# Side-chain swaps in a minibinder for a MarR family regulator

The target is a DNA-binding MarR family transcriptional regulator from Rhodospirillales.

Target sequence: MACDPSPEPRFIDGYLPYLLARASHAVSSEFHARLKAQGIGVVEWRVLASLSGSSGEAVGTLAAACLMQQPTMTKLIGRMALEGLVERHAEPGDRRIVRVGLTPRGAAIAAELTEAARAHEAELTAAMPDDQAGTMRALLRGLIDRSGA

Starting minibinder: GKVTQEQAKNAIEKVYDKYFPDLWQTAFIQNSGPMMSSLEDIEDIIDFGKDPEDMLESAEEALNDLKPFIPDSDADRMIREVYENL

The two are predicted to dock like this:
């Protein structure tokens, strides 16, 4: 994604929230290209990752975790269910609560994609000098914690 | 008439090609995860959508989800253009 090229630094080019957004997108796009080669969409990956290791999540919780509006998440879950990746369950103690969990096929795919994501992250961190990956994680965690996230 | 998958894909993709470089820049400047998620959803619809009616409805919903971040009239224009491109 190209910015307006300029020989002089713009305020936005050094603005930390902008840099974080651009860096996150750049790094994620490398991995998303691998997802695309496997026929897996970006938002599908986010759902699979969010459900991995979980016994099931309410749709509203999942929408919030995936940064999507709940009607959009409901429709995505429907498509993923038709693909055999997820399934919907009524909460045993409260049938008004619909939970979403991975099918066995969805779980196998999620595990495979998680391993690919770890491999991609290892490539990224191998390019970093010394132990900067650990420092970066700590700084990012600190930023998240001060906002109450 | 009956819209094919390829027609829906092409209609949405024309809007994507025309508007999304600027929309991505807006999303980065605003640092908006929800806006980025809507853009990514549209990319997935283009790349993997199968049912043309579902694709068009999903694209319309995702473009509507941009309204907190861009003028309503811009989102409405993009939706209109999807259908005009059919």
């Amino acid at each position: 994604m190209a910015c307006d090229p300029s020989p002089e630094p713009r305020f936005i080019d050094g603005y930390l929230p902008y840099l974080l957004a651009r860096a996150s997108h750049a790094v994620s796009s490398e991995f998303h290209a691998r997802l695309k080669a496997q026929g897996i969409g970006v938002v599908e990956w986010r759902v699979l990752a969010s459900l991995s290791g979980s016994s099931g999540e309410a749709v509203g919780t999942l929408a919030a975790a995936c940064l999507m509006q709940q009607p959009t998440m409901t429709k995505l879950i429907g498509r993923m269910a038709l693909e055999g990746l997820v399934e919907r369950h009524a909460e045993p103690g409260d049938r008004r609560i619909v939970r979403v969990g991975l099918t066995p096929r969805g779980a196998a795919i999620a595990a495979e994609l998680t391993e690919a994501a770890r491999a991609h992250e290892a490539e990224l961190t191998a390019a970093m000098p010394d132990d900067q990956a650990g420092t970066m994680r700590a700084l990012l965690r600190g930023l998240i914690d001060r906002s109450g996230a | 008439g009956k819209v094919t998958q390829e027609q829906a894909k092409n209609a949405i993709e024309k809007v994507y090609d025309k508007y999304f470089p600027d929309l991505w820049q807006t999303a980065f400047i605003q640092n908006s995860g929800p806006m980025m998620s809507s853009l990514e959803d549209i990319e997935d619809i283009i790349d993997f959508g199968k049912d043309p009616e579902d694709m068009l409805e999903s694209a319309e919903e995702a473009l509507n989800d941009l309204k907190p971040f861009i003028p309503d009239s811009d989102a409405d224009r993009m939706i209109r253009e999807v259908y005009e491109n059919l």

All structures, and all judgments of how a swap affects binding, are computed rather than measured.

## Mutant 1: E57K

E57K, in binder helix 3, leaves predicted affinity about the same. The glutamate forms a salt bridge with target K75, whereas lysine finds no steady partner, so this bridge appears dispensable. The starting sequence remains the working design.

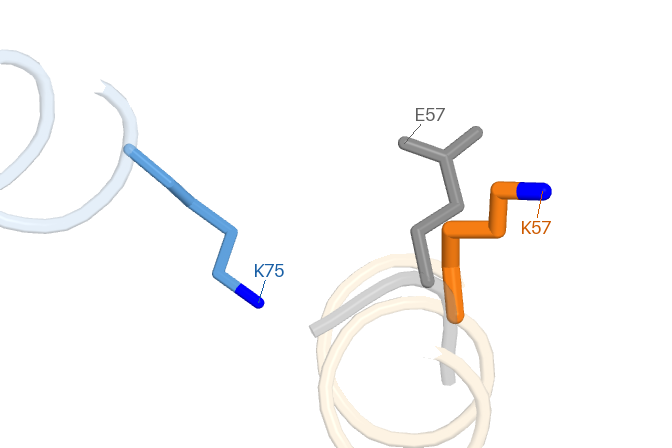
E57K beside target K75, with the old side chain in gray, the new one in orange and the target in blue. Here and below, any dashes link polar atoms that lie close in one sampled model; the text follows the consensus of the predictions, so the two can differ.

## Mutant 2: I29Q

The predicted effect of I29Q, in helix 1, is neutral, and the swap is set aside. Isoleucine rests against target Y18, while the more polar glutamine makes no lasting contact. Either that contact matters little, or a new one between binder D41 and target M68 compensates.

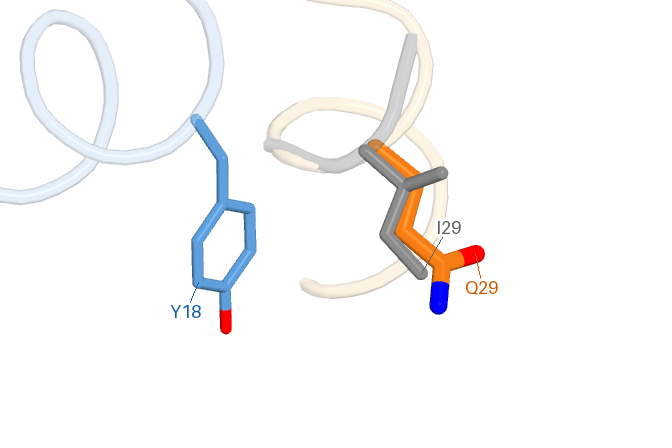
I29Q beside target Y18.

## Mutant 3: E40Y/F48L

Together, the helix 2 swaps E40Y/F48L are predicted to preserve binding, and neither is kept. Y40 trades a salt bridge with target R46 for packing against target H25, H32 and R46, while retaining target V42. L48 still meets target K36, G39 and I40 but no longer G41. Gains and losses may cancel, or both may be small.

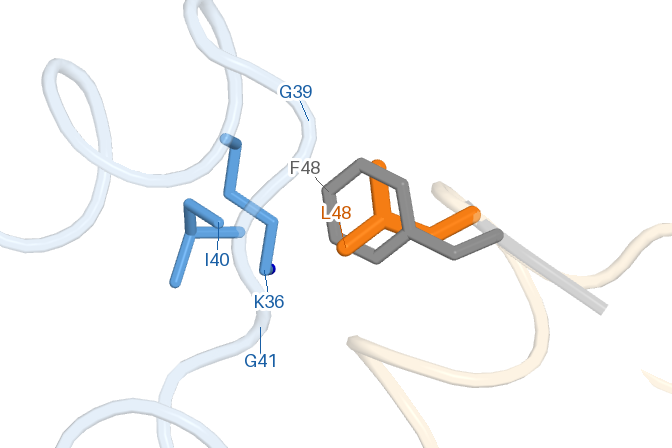
F48L with target K36, G39, I40 and G41.

## Mutant 4: S37T/E61D

With S37T/E61D, predicted affinity increases, and this mutant becomes the working design. In helix 2, T37 keeps serine's hydrogen bond to target R46 and its contact with target L67. It gives up hydrogen bonds to the backbone of target C66 and L67 but reaches M68, a suitably nonpolar neighbor for its extra methyl group.

In helix 3, E61 only grazes target K75, whereas the shorter D61 forms a salt bridge with it. Either swap, or both, could account for the gain.

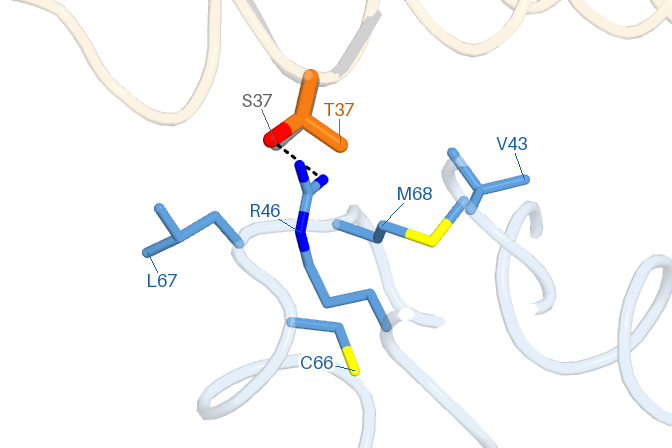
S37T among target V43, R46, C66, L67 and M68.

## Mutant 5: T37D/D65T

T37D/D65T is predicted to diminish binding sharply and is dropped. The mutant cannot be placed reliably on the target, so only the old contacts offer clues. Aspartate at binder position 37 would put a charge beside nonpolar target L67 and M68. Replacing binder D65 may disturb its contact with target Q69 and its hydrogen bond to target T72.

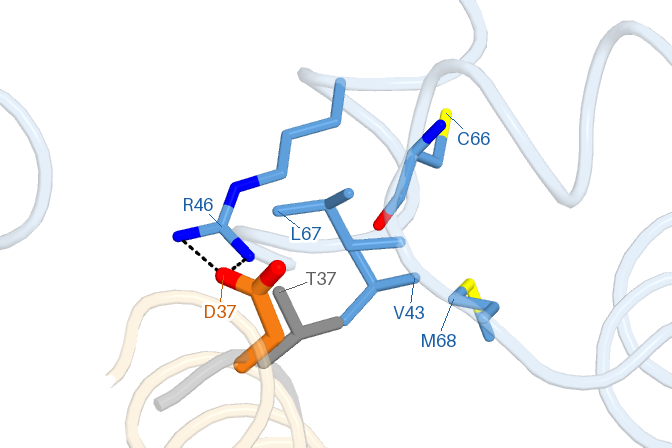
T37D with target V43, R46, C66, L67 and M68.

## Mutant 6: E40Y

As a single swap, E40Y makes little difference to predicted affinity, so the working design keeps E40. The tyrosine lies against target H25, H32, V42 and R46 and hydrogen-bonds to H25. These contacts may only repay the loss of the salt bridges from binder E40 to target R46 and from binder E43 to target K36.

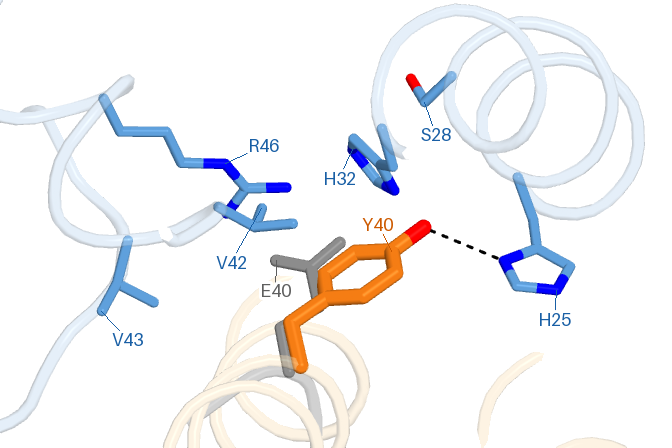
E40Y among target H25, S28, H32, V42, V43 and R46.

## Mutant 7: P34R/D41Y

P34R/D41Y, in helix 2, is predicted to boost binding greatly, and both swaps are carried forward. In the preceding design, D41 only skims target V43, M68, T72 and R79. Y41 settles against target V43, M68, T72 and L76 and hydrogen-bonds to R79. A ring with a polar tip plausibly suits this largely nonpolar patch better than a short carboxylate does.

R34 makes fuller contact with target L67 than proline does and hydrogen-bonds to the backbone of target M68. This mutant does not separate the two contributions.

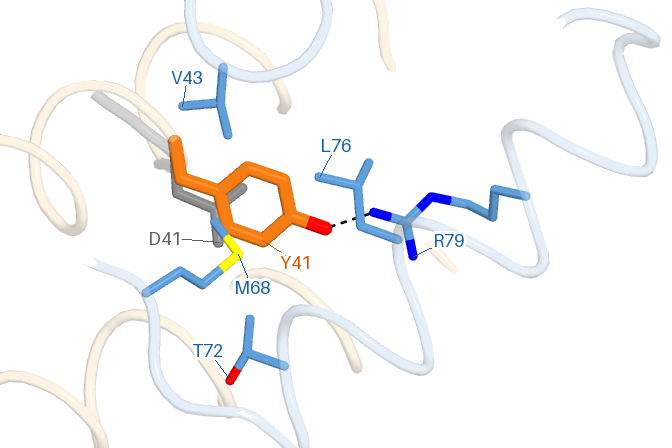
D41Y among target V43, M68, T72, L76 and R79.

## Mutant 8: E57D

Predicted affinity holds steady with E57D, which is not adopted. The shorter acid keeps the salt bridge to target K75 but loses glutamate's packing against it. As with E57K, the position appears tolerant.

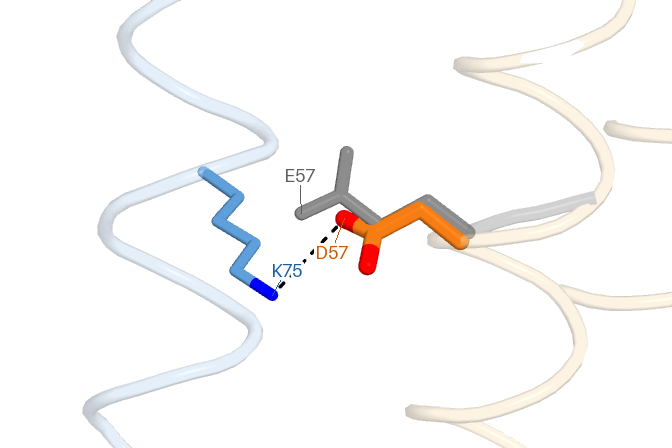
E57D beside target K75.

## Mutant 9: F28Y

F28Y, in helix 1, has a neutral predicted effect, and F28 stays. Both rings nestle among target Y18, A21, R22 and H25. The added hydroxyl hydrogen-bonds to H25, but perhaps gains no more than it gives up in bonds to water.

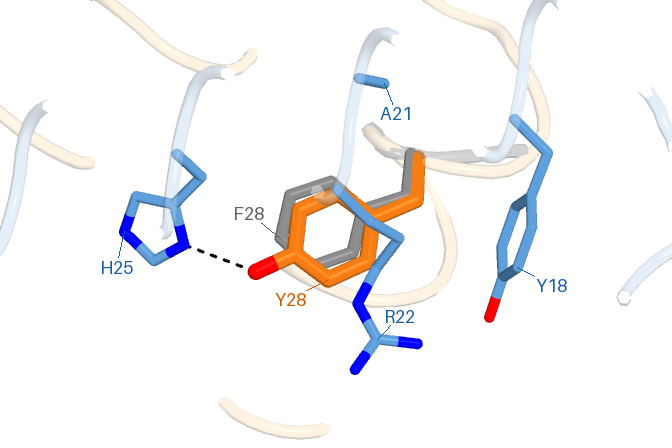
F28Y among target Y18, A21, R22 and H25.

## Mutant 10: E40Y

In the binder that now carries R34 and Y41, the predicted effect of E40Y is positive, and it joins the working design. Y40 again gives up the salt bridge to target R46, lies against target H25, H32 and V42, and hydrogen-bonds to H25. Binder M36 also meets target H25, and binder N31 bonds to the backbone of target Y18.

The tyrosine's contacts resemble those in mutant 6, so they do not explain the different outcome. Perhaps neighboring Y41 steadies the helix in a position that suits the ring. A swap's value can depend on the sequence around it.

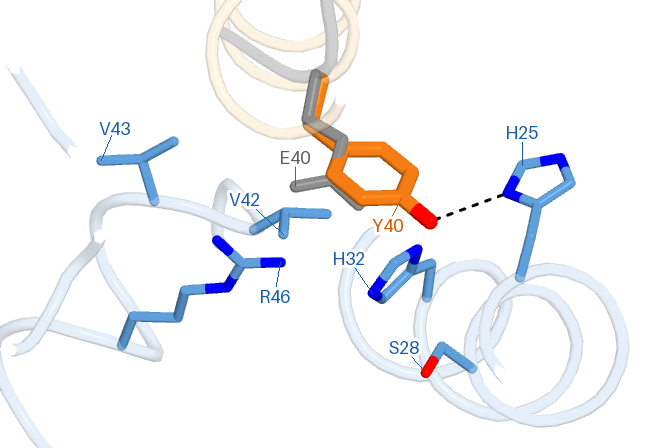
E40Y with target H25, S28, H32, V42, V43 and R46.

## Mutant 11: W24H/D44W

Predicted affinity decreases steeply with W24H/D44W, and the pair is discarded. In helix 1, H24 keeps tryptophan's contact with target H25 and adds a hydrogen bond. In helix 2, D44 sits against target G41 and V42 and hydrogen-bonds to the backbone of V42 and V43. These begin a target helix, where exposed backbone NH groups welcome a carboxylate.

W44 loses those bonds and lies instead against target V43, E44, L76 and R79, bonding to E44, while binder Y41 loses touch with target M68. Losing the helix cap is a plausible cause, although neither swap is tested alone.

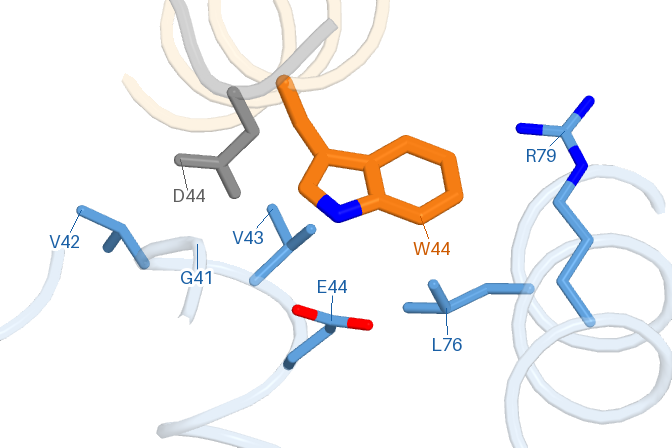
D44W among target G41, V42, V43, E44, L76 and R79.

## Mutant 12: N31G

N31G, in the loop between binder helices 1 and 2, is predicted to boost binding and is kept. Asparagine touches target P17 and bonds to the backbone of target Y18, whereas glycine merely brushes target P17 and A21. Binder R34 also loses its bond to the backbone of target M68. The benefit is probably indirect: a more flexible loop may let binder M36 make its new contact with target A21.

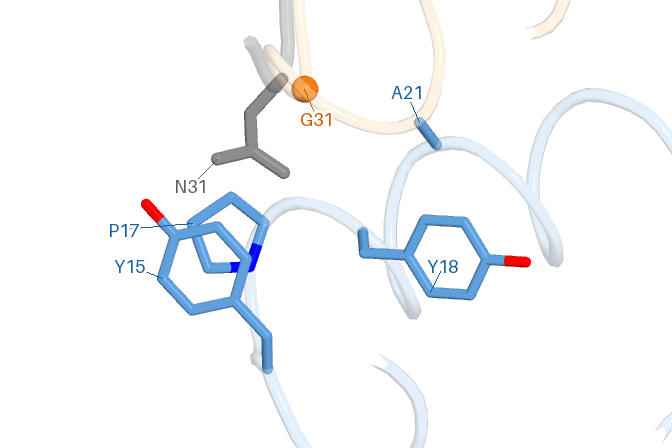
N31G near target Y15, P17, Y18 and A21.

## Mutant 13: I29L/R34Q

I29L/R34Q leaves predicted affinity essentially unchanged and is not retained. L29 rests against target I12 and Y18, which I29 by now hardly reaches. Q34 contacts target L67 as arginine does, suggesting that this position does not need a positive charge.

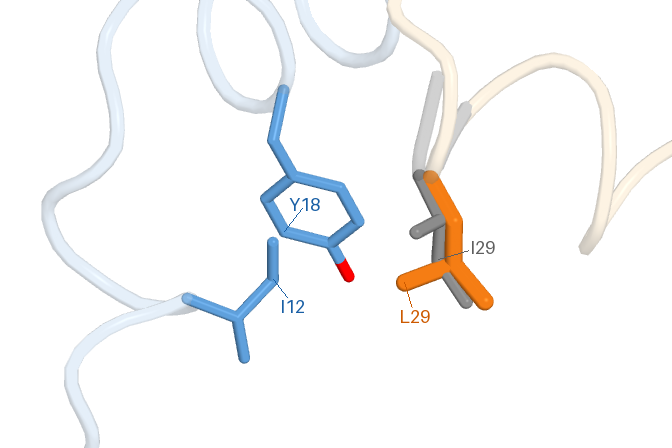
I29L beside target I12 and Y18.

## Mutant 14: W24Q/Y41L

The predicted effect of W24Q/Y41L is strongly negative, so the working design stands. Q24 replaces ring packing against target H25 with a hydrogen bond. L41 scarcely reaches target V43 and T72, and lacks tyrosine's contact with target M68 and bond to target R79. Leucine may be too short for this patch, though losing W24 could also contribute.

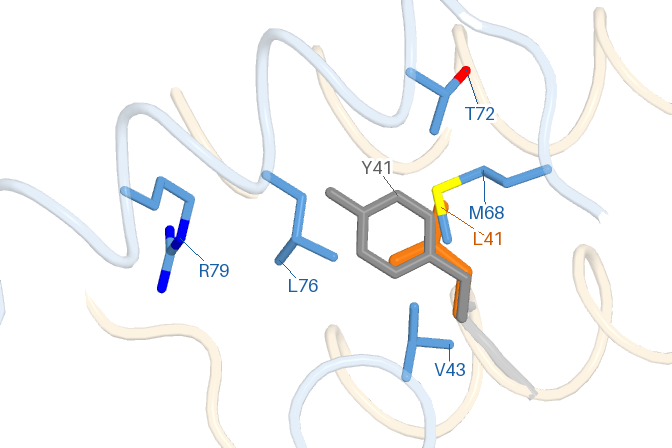
Y41L among target V43, M68, T72, L76 and R79.

## Mutant 15: F28V

With F28V, predicted affinity decreases, and the swap is rejected. Valine still touches target Y18 and R22 but loses A21 and H25. Since tyrosine is tolerated here, the site seems to favor a ring large enough to span this face of the target helix.

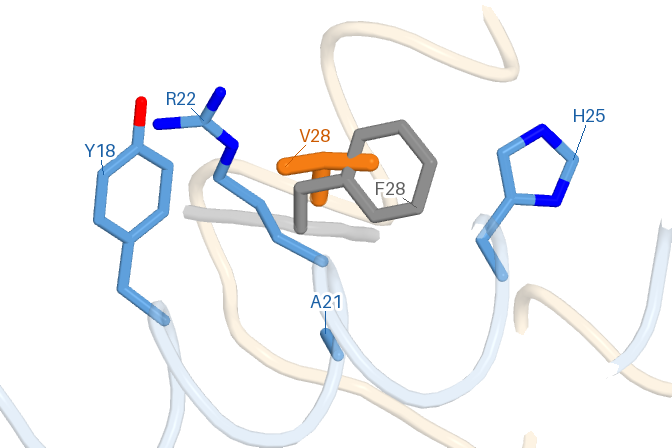
F28V among target Y18, A21, R22 and H25.

## Mutant 16: T37Y/D44E

T37Y/D44E is predicted to diminish binding severely, and neither swap is kept. Y37 preserves the hydrogen bond to target R46 and the contact with target L67, and adds packing against target V42 and R46. Binder E44 still bonds to the backbone of target V42 and V43, but its longer side chain brings its charge close to the target's own E44. Charge repulsion, the bulk of Y37, or both may be responsible.

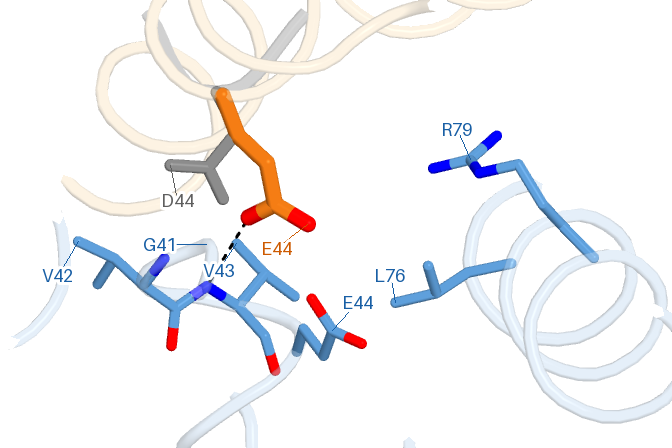
Binder swap D44E among target G41, V42, V43, E44, L76 and R79.

## Mutant 17: R34P/D54E

R34P/D54E has no appreciable predicted effect and is not adopted. P34 loosens the contact with target L67, and E54, in helix 3, loosens that with target R79. Binder Y41 and S58 also lose their hydrogen bonds to R79. Tolerance of the restored proline suggests, without proving, that mutant 7 owes more to Y41 than to R34.

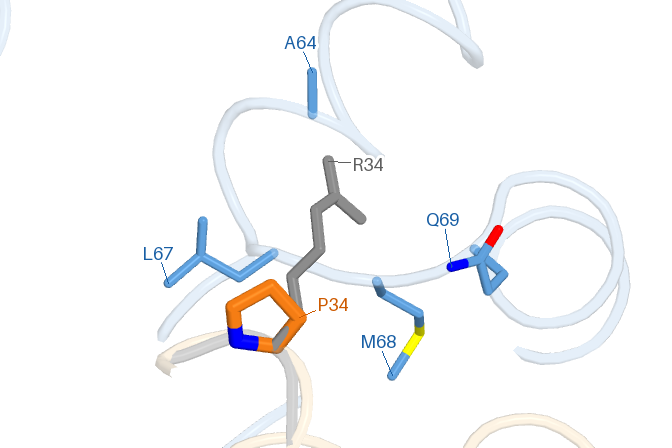
R34P near target A64, L67, M68 and Q69.

## The resulting design

The best design of the series is mutant 12, which carries N31G/P34R/S37T/E40Y/D41Y/E61D. Its predicted binding is far better than that of the start, and its interface is modelled with confidence.

Final sequence: GKVTQEQAKNAIEKVYDKYFPDLWQTAFIQGSGRMMTSLYYIEDIIDFGKDPEDMLESAEDALNDLKPFIPDSDADRMIREVYENL

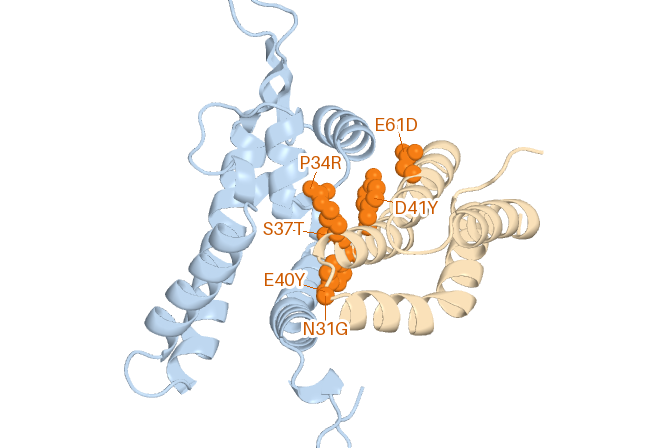
The final complex, with the target in pale blue, the binder in pale orange and side chains that differ from the start as orange spheres.

## What this target wants from a binder

The predictions favor an interface centered on binder helix 2. Tyrosine at position 41 covers target V43, M68 and T72, and tyrosine at 40 meets target H25, H32 and V42, though it helps only once P34R/D41Y is present. Position 37 appears to suit a small hydroxyl-bearing residue facing target R46, and position 44 an aspartate capping the target helix at V42 and V43.

On the flanks, they favor an aromatic ring at binder position 28, glycine at 31 and, alongside T37, aspartate at 61 facing target K75. Binder W24 and D65 are prudent to keep, although neither is tested alone. Positions 29, 34, 48, 54 and 57 tolerate the alternatives tried.

The predictions argue against shrinking binder F28 to valine. With less certainty, because the swaps come in pairs, they also disfavor leucine at 41, an acid or a bulky ring at 37, and a longer or larger side chain at 44.